# Substitutions in a minibinder against an SRPBCC family protein

The target was an SRPBCC family protein from Acidimicrobiales.

Target sequence: MAFRIEVADDCLTVWLSGWDRLMNGRRRLRFESSAVRRVSVDARGPLEDEVEHRALGVGTHDGAKRPGRRRVGSMIGRAVVGRQFWAVGAGPPSTRLLVLDLGLPPFARAVLEVDDVDAVAARLTATAGRS

Starting binder sequence: ELEEFIEYIEKEIKENKEEIVYEYFGLDGEESVIKKFGSLEEGYKALIRDFRENAEKYMKFYYEQ

Predicted structure:
Amino acid sequence: MAFRIEVADDCLTVWLSGWDRLMNGRRRLRFESSAVRRVSVDARGPLEDEVEHRALGVGTHDGAKRPGRRRVGSMIGRAVVGRQFWAVGAGPPSTRLLVLDLGLPPFARAVLEVDDVDAVAARLTATAGRS
Amino acid sequence: ELEEFIEYIEKEIKENKEEIVYEYFGLDGEESVIKKFGSLEEGYKALIRDFRENAEKYMKFYYEQ
């Protein structure tokens, strides 16, 4: 099981393999910059605290969340209306995550762990908001 | 090809037993797995049974991406 995040000029692609591909029913998700309303970098702790459960997938059951666990898939929470996609490894609440505000289905928000998060956020901000 | 798919996924489950059992059943730690199954090993066995009972369906979802 693995996820990999590829950053391009006009999109961000999350690639899924093995167990993650099975549990999410797809091998990739593509987030086009034209669909991104806002880009931010936020701490994992507050982002994770509002998430209540994983949305159901193939063979998946709803369940309690353990802070700091690996999260790869659709999530439902209290603060974001609609589904949000997470691709984040295990880590402390201080982990800085890339947040994409999408506003519309299939996902209202994406929360992603990327290398060089400030550089990625700056690049995507330069192209965000175009439709 | 079903047999190869089963071996592939079961290998990943076995190699990531704790993470996958918790994820699959929506459990948040040792207390919850003990409450539901009595042990992680029993949770793993339950997952393997469920996977094998639905393996054709899971393979279809996997390759229809």
């Amino acid at each position: 099981m693995a996820f990999r995040i590829e950053v391009a000029d006009d999109c961000l692609t999350v690639w899924l393999s093995g167990w993650d591909r099975l549990m999410n029913g797809r091998r990739r998700l593509r987030f086009e910059s034209s669909a991104v309303r806002r880009v931010s970098v936020d701490a994992r702790g507050p982002l994770e605290d509002e998430v209540e459960h994983r949305a159901l997938g193939v063979g998946t059951h709803d369940g309690a969340k353990r802070p700091g666990r690996r999260r790869v898939g659709s999530m439902i929470g209290r603060a974001v209306v609609g589904r949000q996609f997470w691709a984040v490894g295990a880590g402390p609440p201080s982990t800085r995550l890339l947040v994409l505000d999408l506003g519309l289905p299939p996902f209202a928000r994406a929360v992603l762990e990327v290398d060089d998060v400030d550089a990625v956020a700056a690049r995507l901000t330069a192209t965000a908001g175009r439709s | 090809e079903l047999e190869e798919f089963i071996e592939y996924i079961e290998k990943e489950i076995k190699e990531n037993k704790e993470e996958i059992v918790y994820e699959y059943f929506g459990l948040d730690g040792e207390e919850s797995v003990i409450k539901k199954f009595g042990s992680l090993e029993e949770g793993y066995k339950a997952l393997i049974r469920d996977f094998r009972e639905n393996a054709e369906k899971y393979m279809k979802f996997y390759y229809e991406q």

None of these binders was made or assayed; all structures and binding effects are predictions.

1. The first variant combined I9L, Y24E, G26A and Q65I, and was predicted to weaken binding greatly against the template (the best design so far, here the starting one). The binder's Ile9 and Tyr24 had rested on target Trp19, while its Gln65 had hydrogen-bonded to the target backbone from Gly25 to Arg27. No reliable complex emerged. Plausibly, glutamate suited the indole poorly and isoleucine could not replace the amide's bonds.

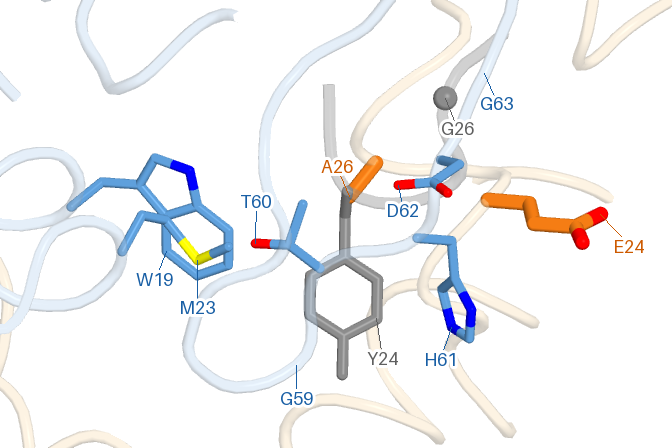
Y24E and G26A overlaid on the template's pose near target Trp19 and Gly59, with old side chains gray, new ones orange and target residues blue. In every panel, a dashed line is a polar contact in that particular model; the discussion ignores those that don't recur across predictions.

2. With K17M, F25Y, G26D and Y58D, the modelled interaction got much weaker, and the binder's placement became uncertain. Its Tyr58 had lain against target Leu22 and Val58, a nonpolar patch probably inhospitable to aspartate. Replacing Gly26 may also have strained the binder loop that bonded to the backbone of target Ala64.

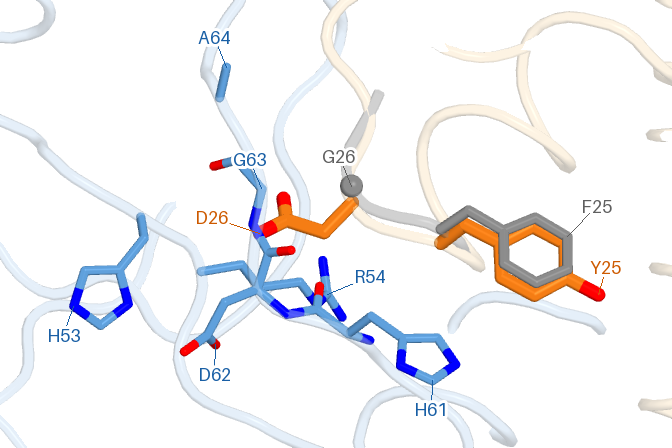
G26D and F25Y overlaid on the template's pose near target His61 and Ala64.

3. I9M with D28G was predicted to leave binding essentially unchanged, and the template was kept. In the binder's first helix, Met9 preserved isoleucine's contacts with target Trp19 and Leu22 and added Gly18, suggesting room for another hydrophobic shape. Binder Gly28 gave up the aspartate's contact with target Ala64.

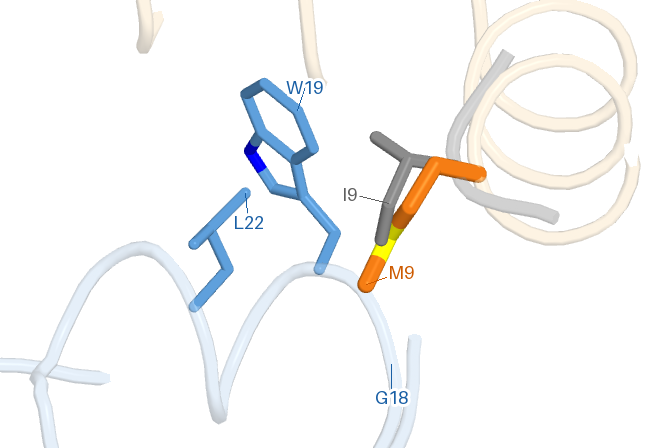
I9M beside target Gly18, Trp19 and Leu22.

4. The pair Y22H and Q65P was computed to be highly unfavorable. Binder Tyr22 had leaned on target Arg69, and the terminal Gln65 had bonded to the target's Gly25–Arg27 loop. Proline has no hydrogen-bond donor and may have released that end, though there was no dependable structure to show it.

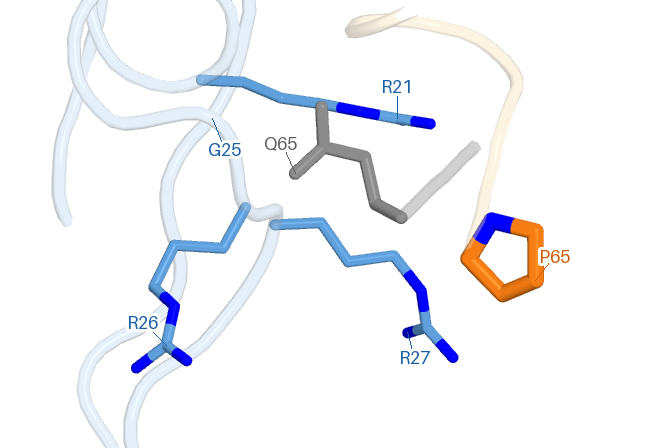
Q65P superimposed on the template's pose beside target Gly25, Arg26 and Arg27.

5. F51N and Q65E were predicted to diminish binding sharply, leaving no well-defined complex. Binder Phe51 had only grazed target Leu22, so asparagine may instead have disturbed the binder's own packing. Glutamate at position 65, although near target arginines, lacked the amide that lets glutamine donate to backbone carbonyls.

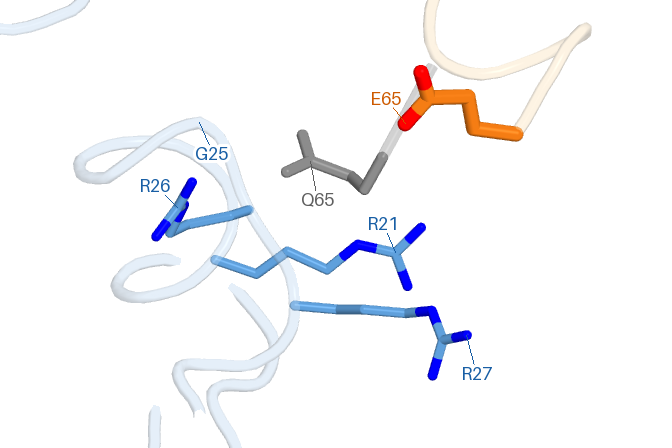
Q65E superimposed on the template's pose near target Arg21, Arg26 and Arg27.

6. I9R together with Y63Q made the modelled interaction far weaker. Binder Tyr63 had scarcely reached target Arg21, whereas Ile9 had sat against target Trp19 and Leu22. A charge in that hydrophobic contact seemed the likelier cause, but the variant could not be placed reliably.

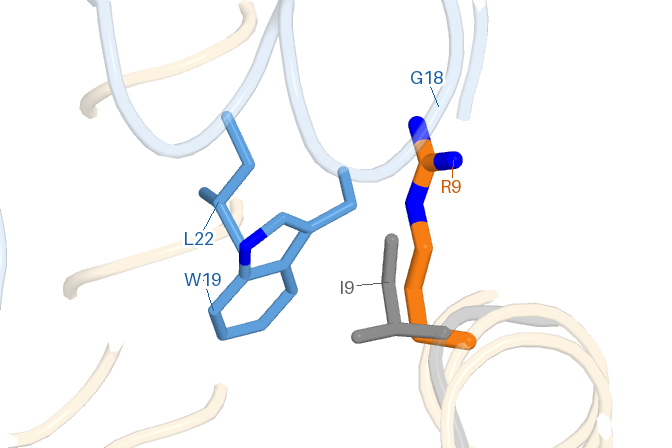
I9R laid over the template's pose beside target Trp19 and Leu22.

7. E12D, E23S, D28G and Y63E were predicted to strengthen binding, and this variant became the template. The binder's shorter Asp12 kept the hydrogen bonds to the backbone of target Met1 and Trp19, and leaned on Met1 rather than Gly18. In the second helix, Ser23 surrendered glutamate's hydrogen bond to target Trp19 and salt bridge with Arg54, but also removed a negative charge close to target Asp20. Relief of that repulsion may have helped, although no substitution was isolated. Binder Gly28 and Glu63 made only glancing contacts.

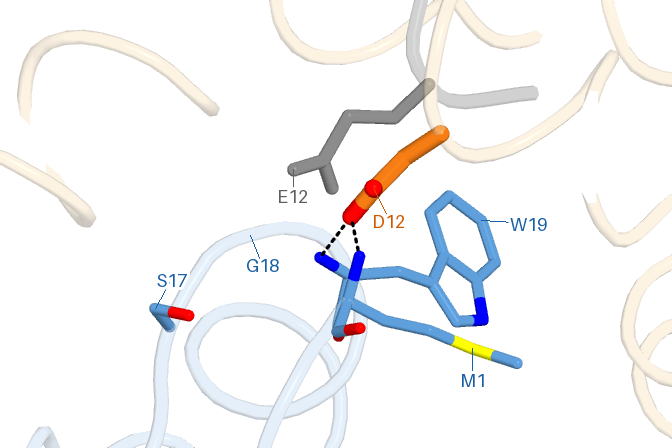
E12D beside target Met1, Gly18 and Trp19.

8. Y8E, D12T, L27Y and F61E were computed to be strongly unfavorable. The binder's Tyr8 and Asp12 had held the target backbone at Gly18, Trp19 and Met1, while its Leu27 had touched target Thr60 and its Phe61 target Gly25. Changing both first-helix hydrogen-bonding residues could explain the loss, but no trustworthy arrangement was available to check.

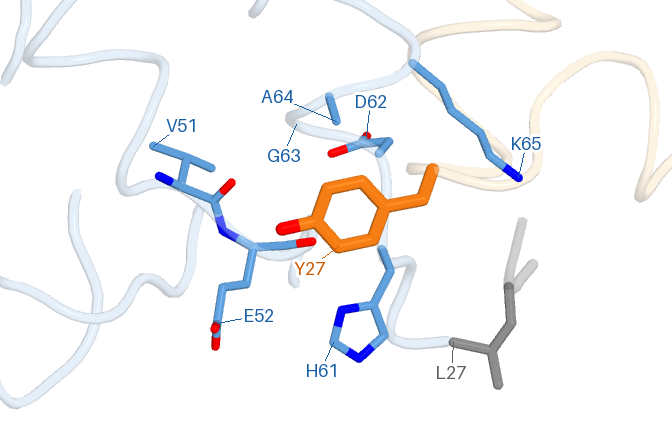
L27Y laid over the template's pose near target His61, Asp62 and Ala64.

9. F25Y and E53K were predicted to boost binding, and both were carried forward. Neither position had a lasting target contact before or after, so any effect was presumably indirect. Elsewhere, binder Tyr22 regained target Arg69, and binder Ser23 formed hydrogen bonds with target Arg54 and the backbone of Gly59.

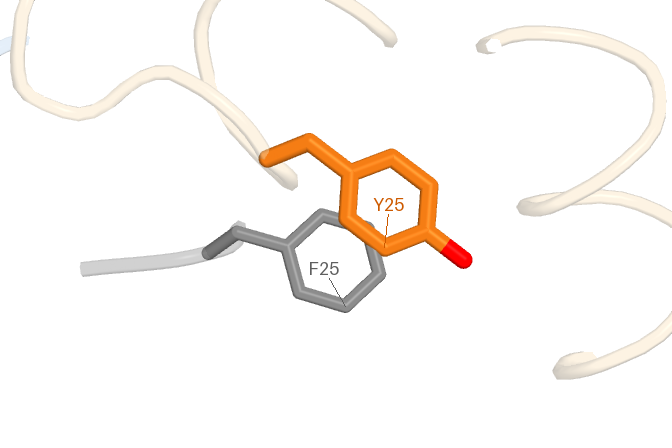
F25Y, with no target residue near enough to be drawn.

10. The modelled interaction got much weaker with E18G and E19D, and no convincing binding mode remained. Early in the binder's second helix, Glu19 had made a salt bridge with target Arg69 and a hydrogen bond to the backbone of Arg70. Aspartate may have fallen short of these partners, and the neighboring glycine may have loosened the helix.

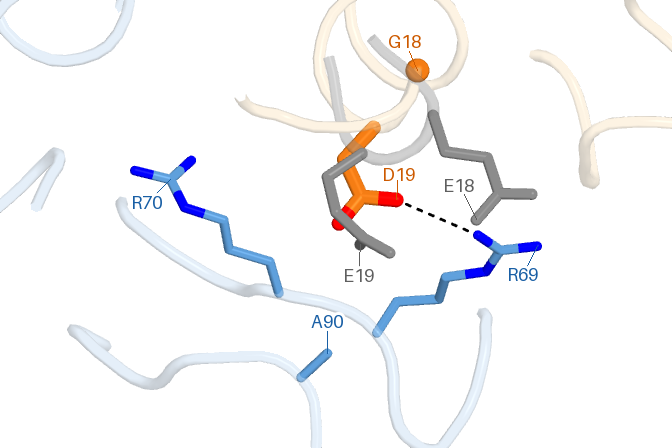
E19D and E18G near target Arg69 and Arg70.

11. N16F, S23L, Y62E and Q65E were predicted to weaken binding severely. Binder Ser23 had fitted against target Gly59, where leucine would add bulk without a hydroxyl. The binder's Tyr62 had covered target Gly18, Arg21 and Leu22, and its Gln65 had bonded to Arg21 and Arg27. Several attachments were probably lost together, though the new geometry was unresolved.

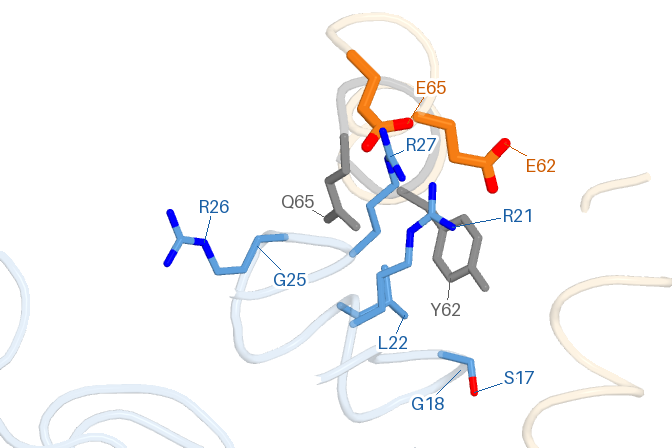
Y62E and Q65E overlaid on the template's pose near target Arg21, Leu22 and Arg27.

12. D12Y with Y58A was computed to be very unfavorable and gave no credible complex. A tyrosine ring was unlikely to reproduce the compact bonding of binder Asp12 to the target backbone. In the fourth helix, alanine removed the ring that had covered target Leu22. Either loss might have sufficed.

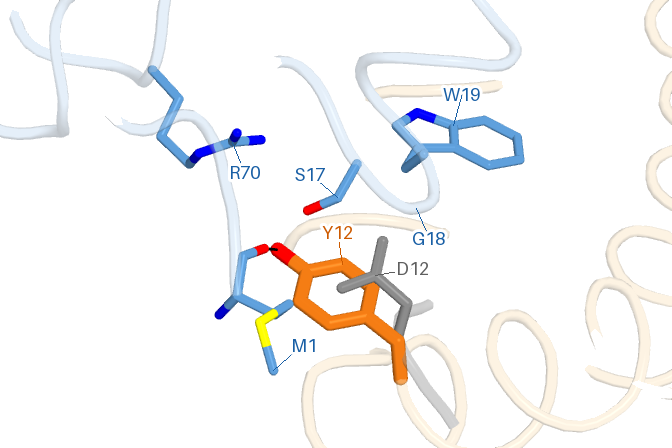
D12Y beside target Met1, Gly18 and Trp19.

13. With G43A and F61L the modelled interaction got stronger, and the variant became the template. Neither position touched the target consistently, before or after, and binder Glu19 even lost its salt bridge with target Arg69 and its hydrogen bond to Arg70. The contacts did not explain the gain; alanine may have steadied the fourth helix.

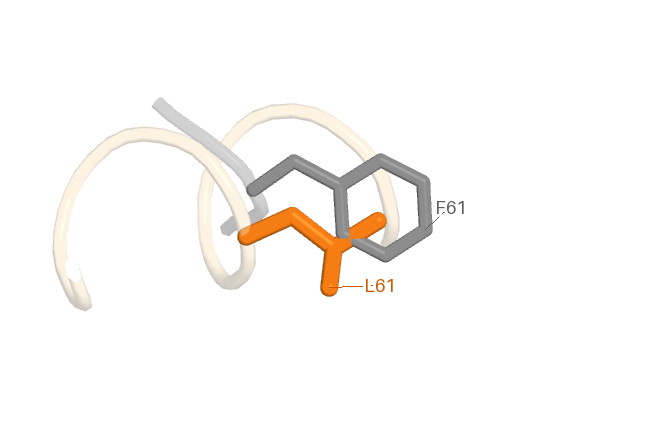
F61L, with no target residue within drawing distance.

14. L47F and Q65H were predicted to diminish binding greatly. Binder Phe47 still met target Trp19, but the binder shifted, its Tyr24 left that indole, and its Ser23 backbone let go of target Arg54. Binder His65 bonded to target Gly25 and Arg27 but lacked glutamine's contacts with Arg21 and Arg26. Crowding around the tryptophan, a poorer terminal fit or both may have been responsible.

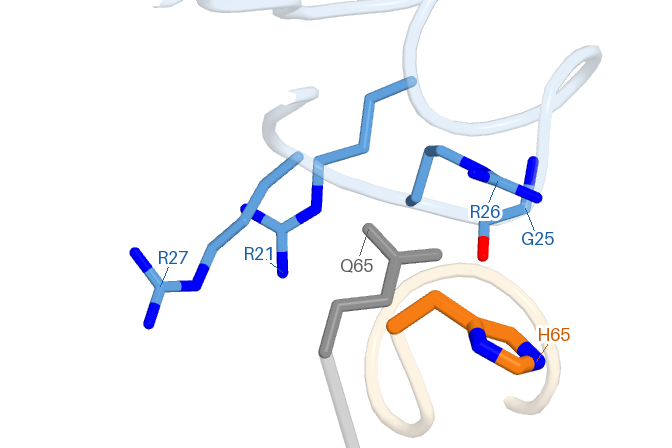
Q65H beside target Arg21, Gly25, Arg26 and Arg27.

15. Y8L, D12N, S23E and A55F made the modelled interaction far weaker, with no settled orientation. Leucine could not supply the hydrogen bond from binder Tyr8 to target Gly18, and asparagine removed the charge from binder Asp12. Glutamate at position 23 may have restored the repulsion with target Asp20. Binder Ala55 had made no stable contact.

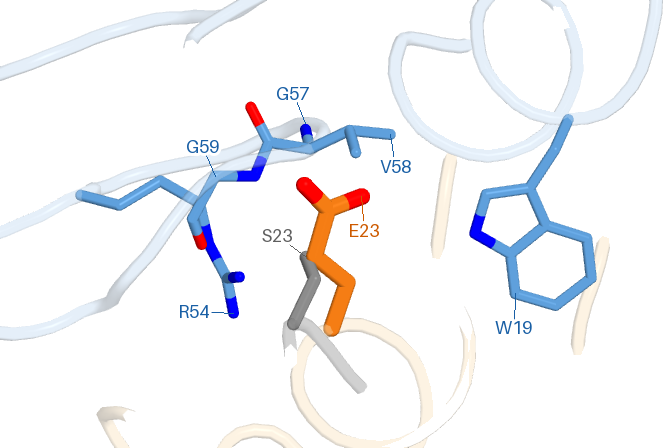
S23E superimposed on the template's pose near target Trp19, Arg54 and Gly59.

16. I20T and S23D were computed to be highly unfavorable. Binder Thr20 kept target Trp19 but lost Met1, while Asp23 exchanged serine's contacts for a hydrogen bond to target Trp19 and a salt bridge with Arg54. The binder moved, and its Leu27 left target His61. The new ion pair apparently did not compensate for the lost packing and the bond to target Gly59.

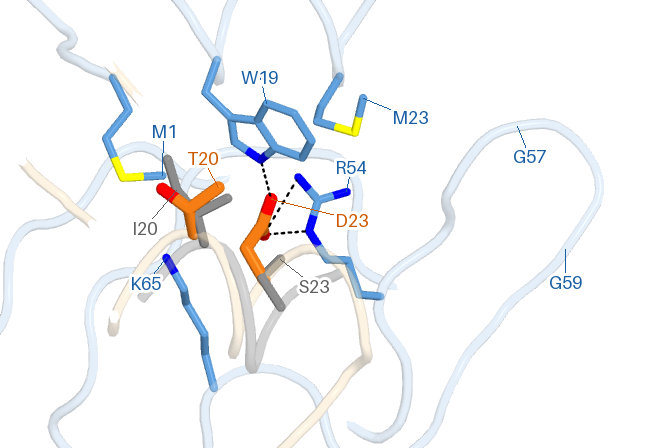
S23D and I20T near target Met1, Trp19, Arg54 and Gly59.

The best design was variant 13, predicted to bind far more strongly than the start. It carried E12D, E23S, F25Y, D28G, G43A, E53K, F61L and Y63E.

Final sequence: ELEEFIEYIEKDIKENKEEIVYSYYGLGGEESVIKKFGSLEEAYKALIRDFRKNAEKYMKLYEEQ

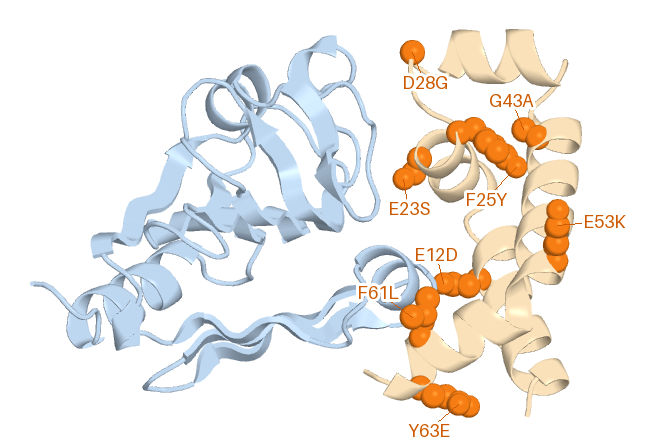
The final complex, with the target pale blue, the binder pale orange and side chains that differ from the start as orange spheres.

The predictions favored a hydrophobic surround for target Trp19, built from binder Ile9, Ile13, Ile20, Tyr24 and Leu47, with methionine tolerated at position 9. The binder's aromatic Tyr58 and Tyr62 covered target Leu22. Around this core, they favored hydrogen-bonding side chains: tyrosine at binder position 8 and aspartate at 12 for the target backbone, a small neutral serine at 23 for target Arg54 and Gly59, and glutamine at 65 for target Arg21 and the nearby loop. Binder Glu30 and Glu31 paired with target Arg69 and Arg66, respectively, but were never varied.

The predictions disfavored variants that put charge into the hydrophobic contacts, gave up Asp12 or Ser23, or replaced Gln65, even with an acid facing arginines. Because substitutions always came in groups, each of these preferences remains an inference.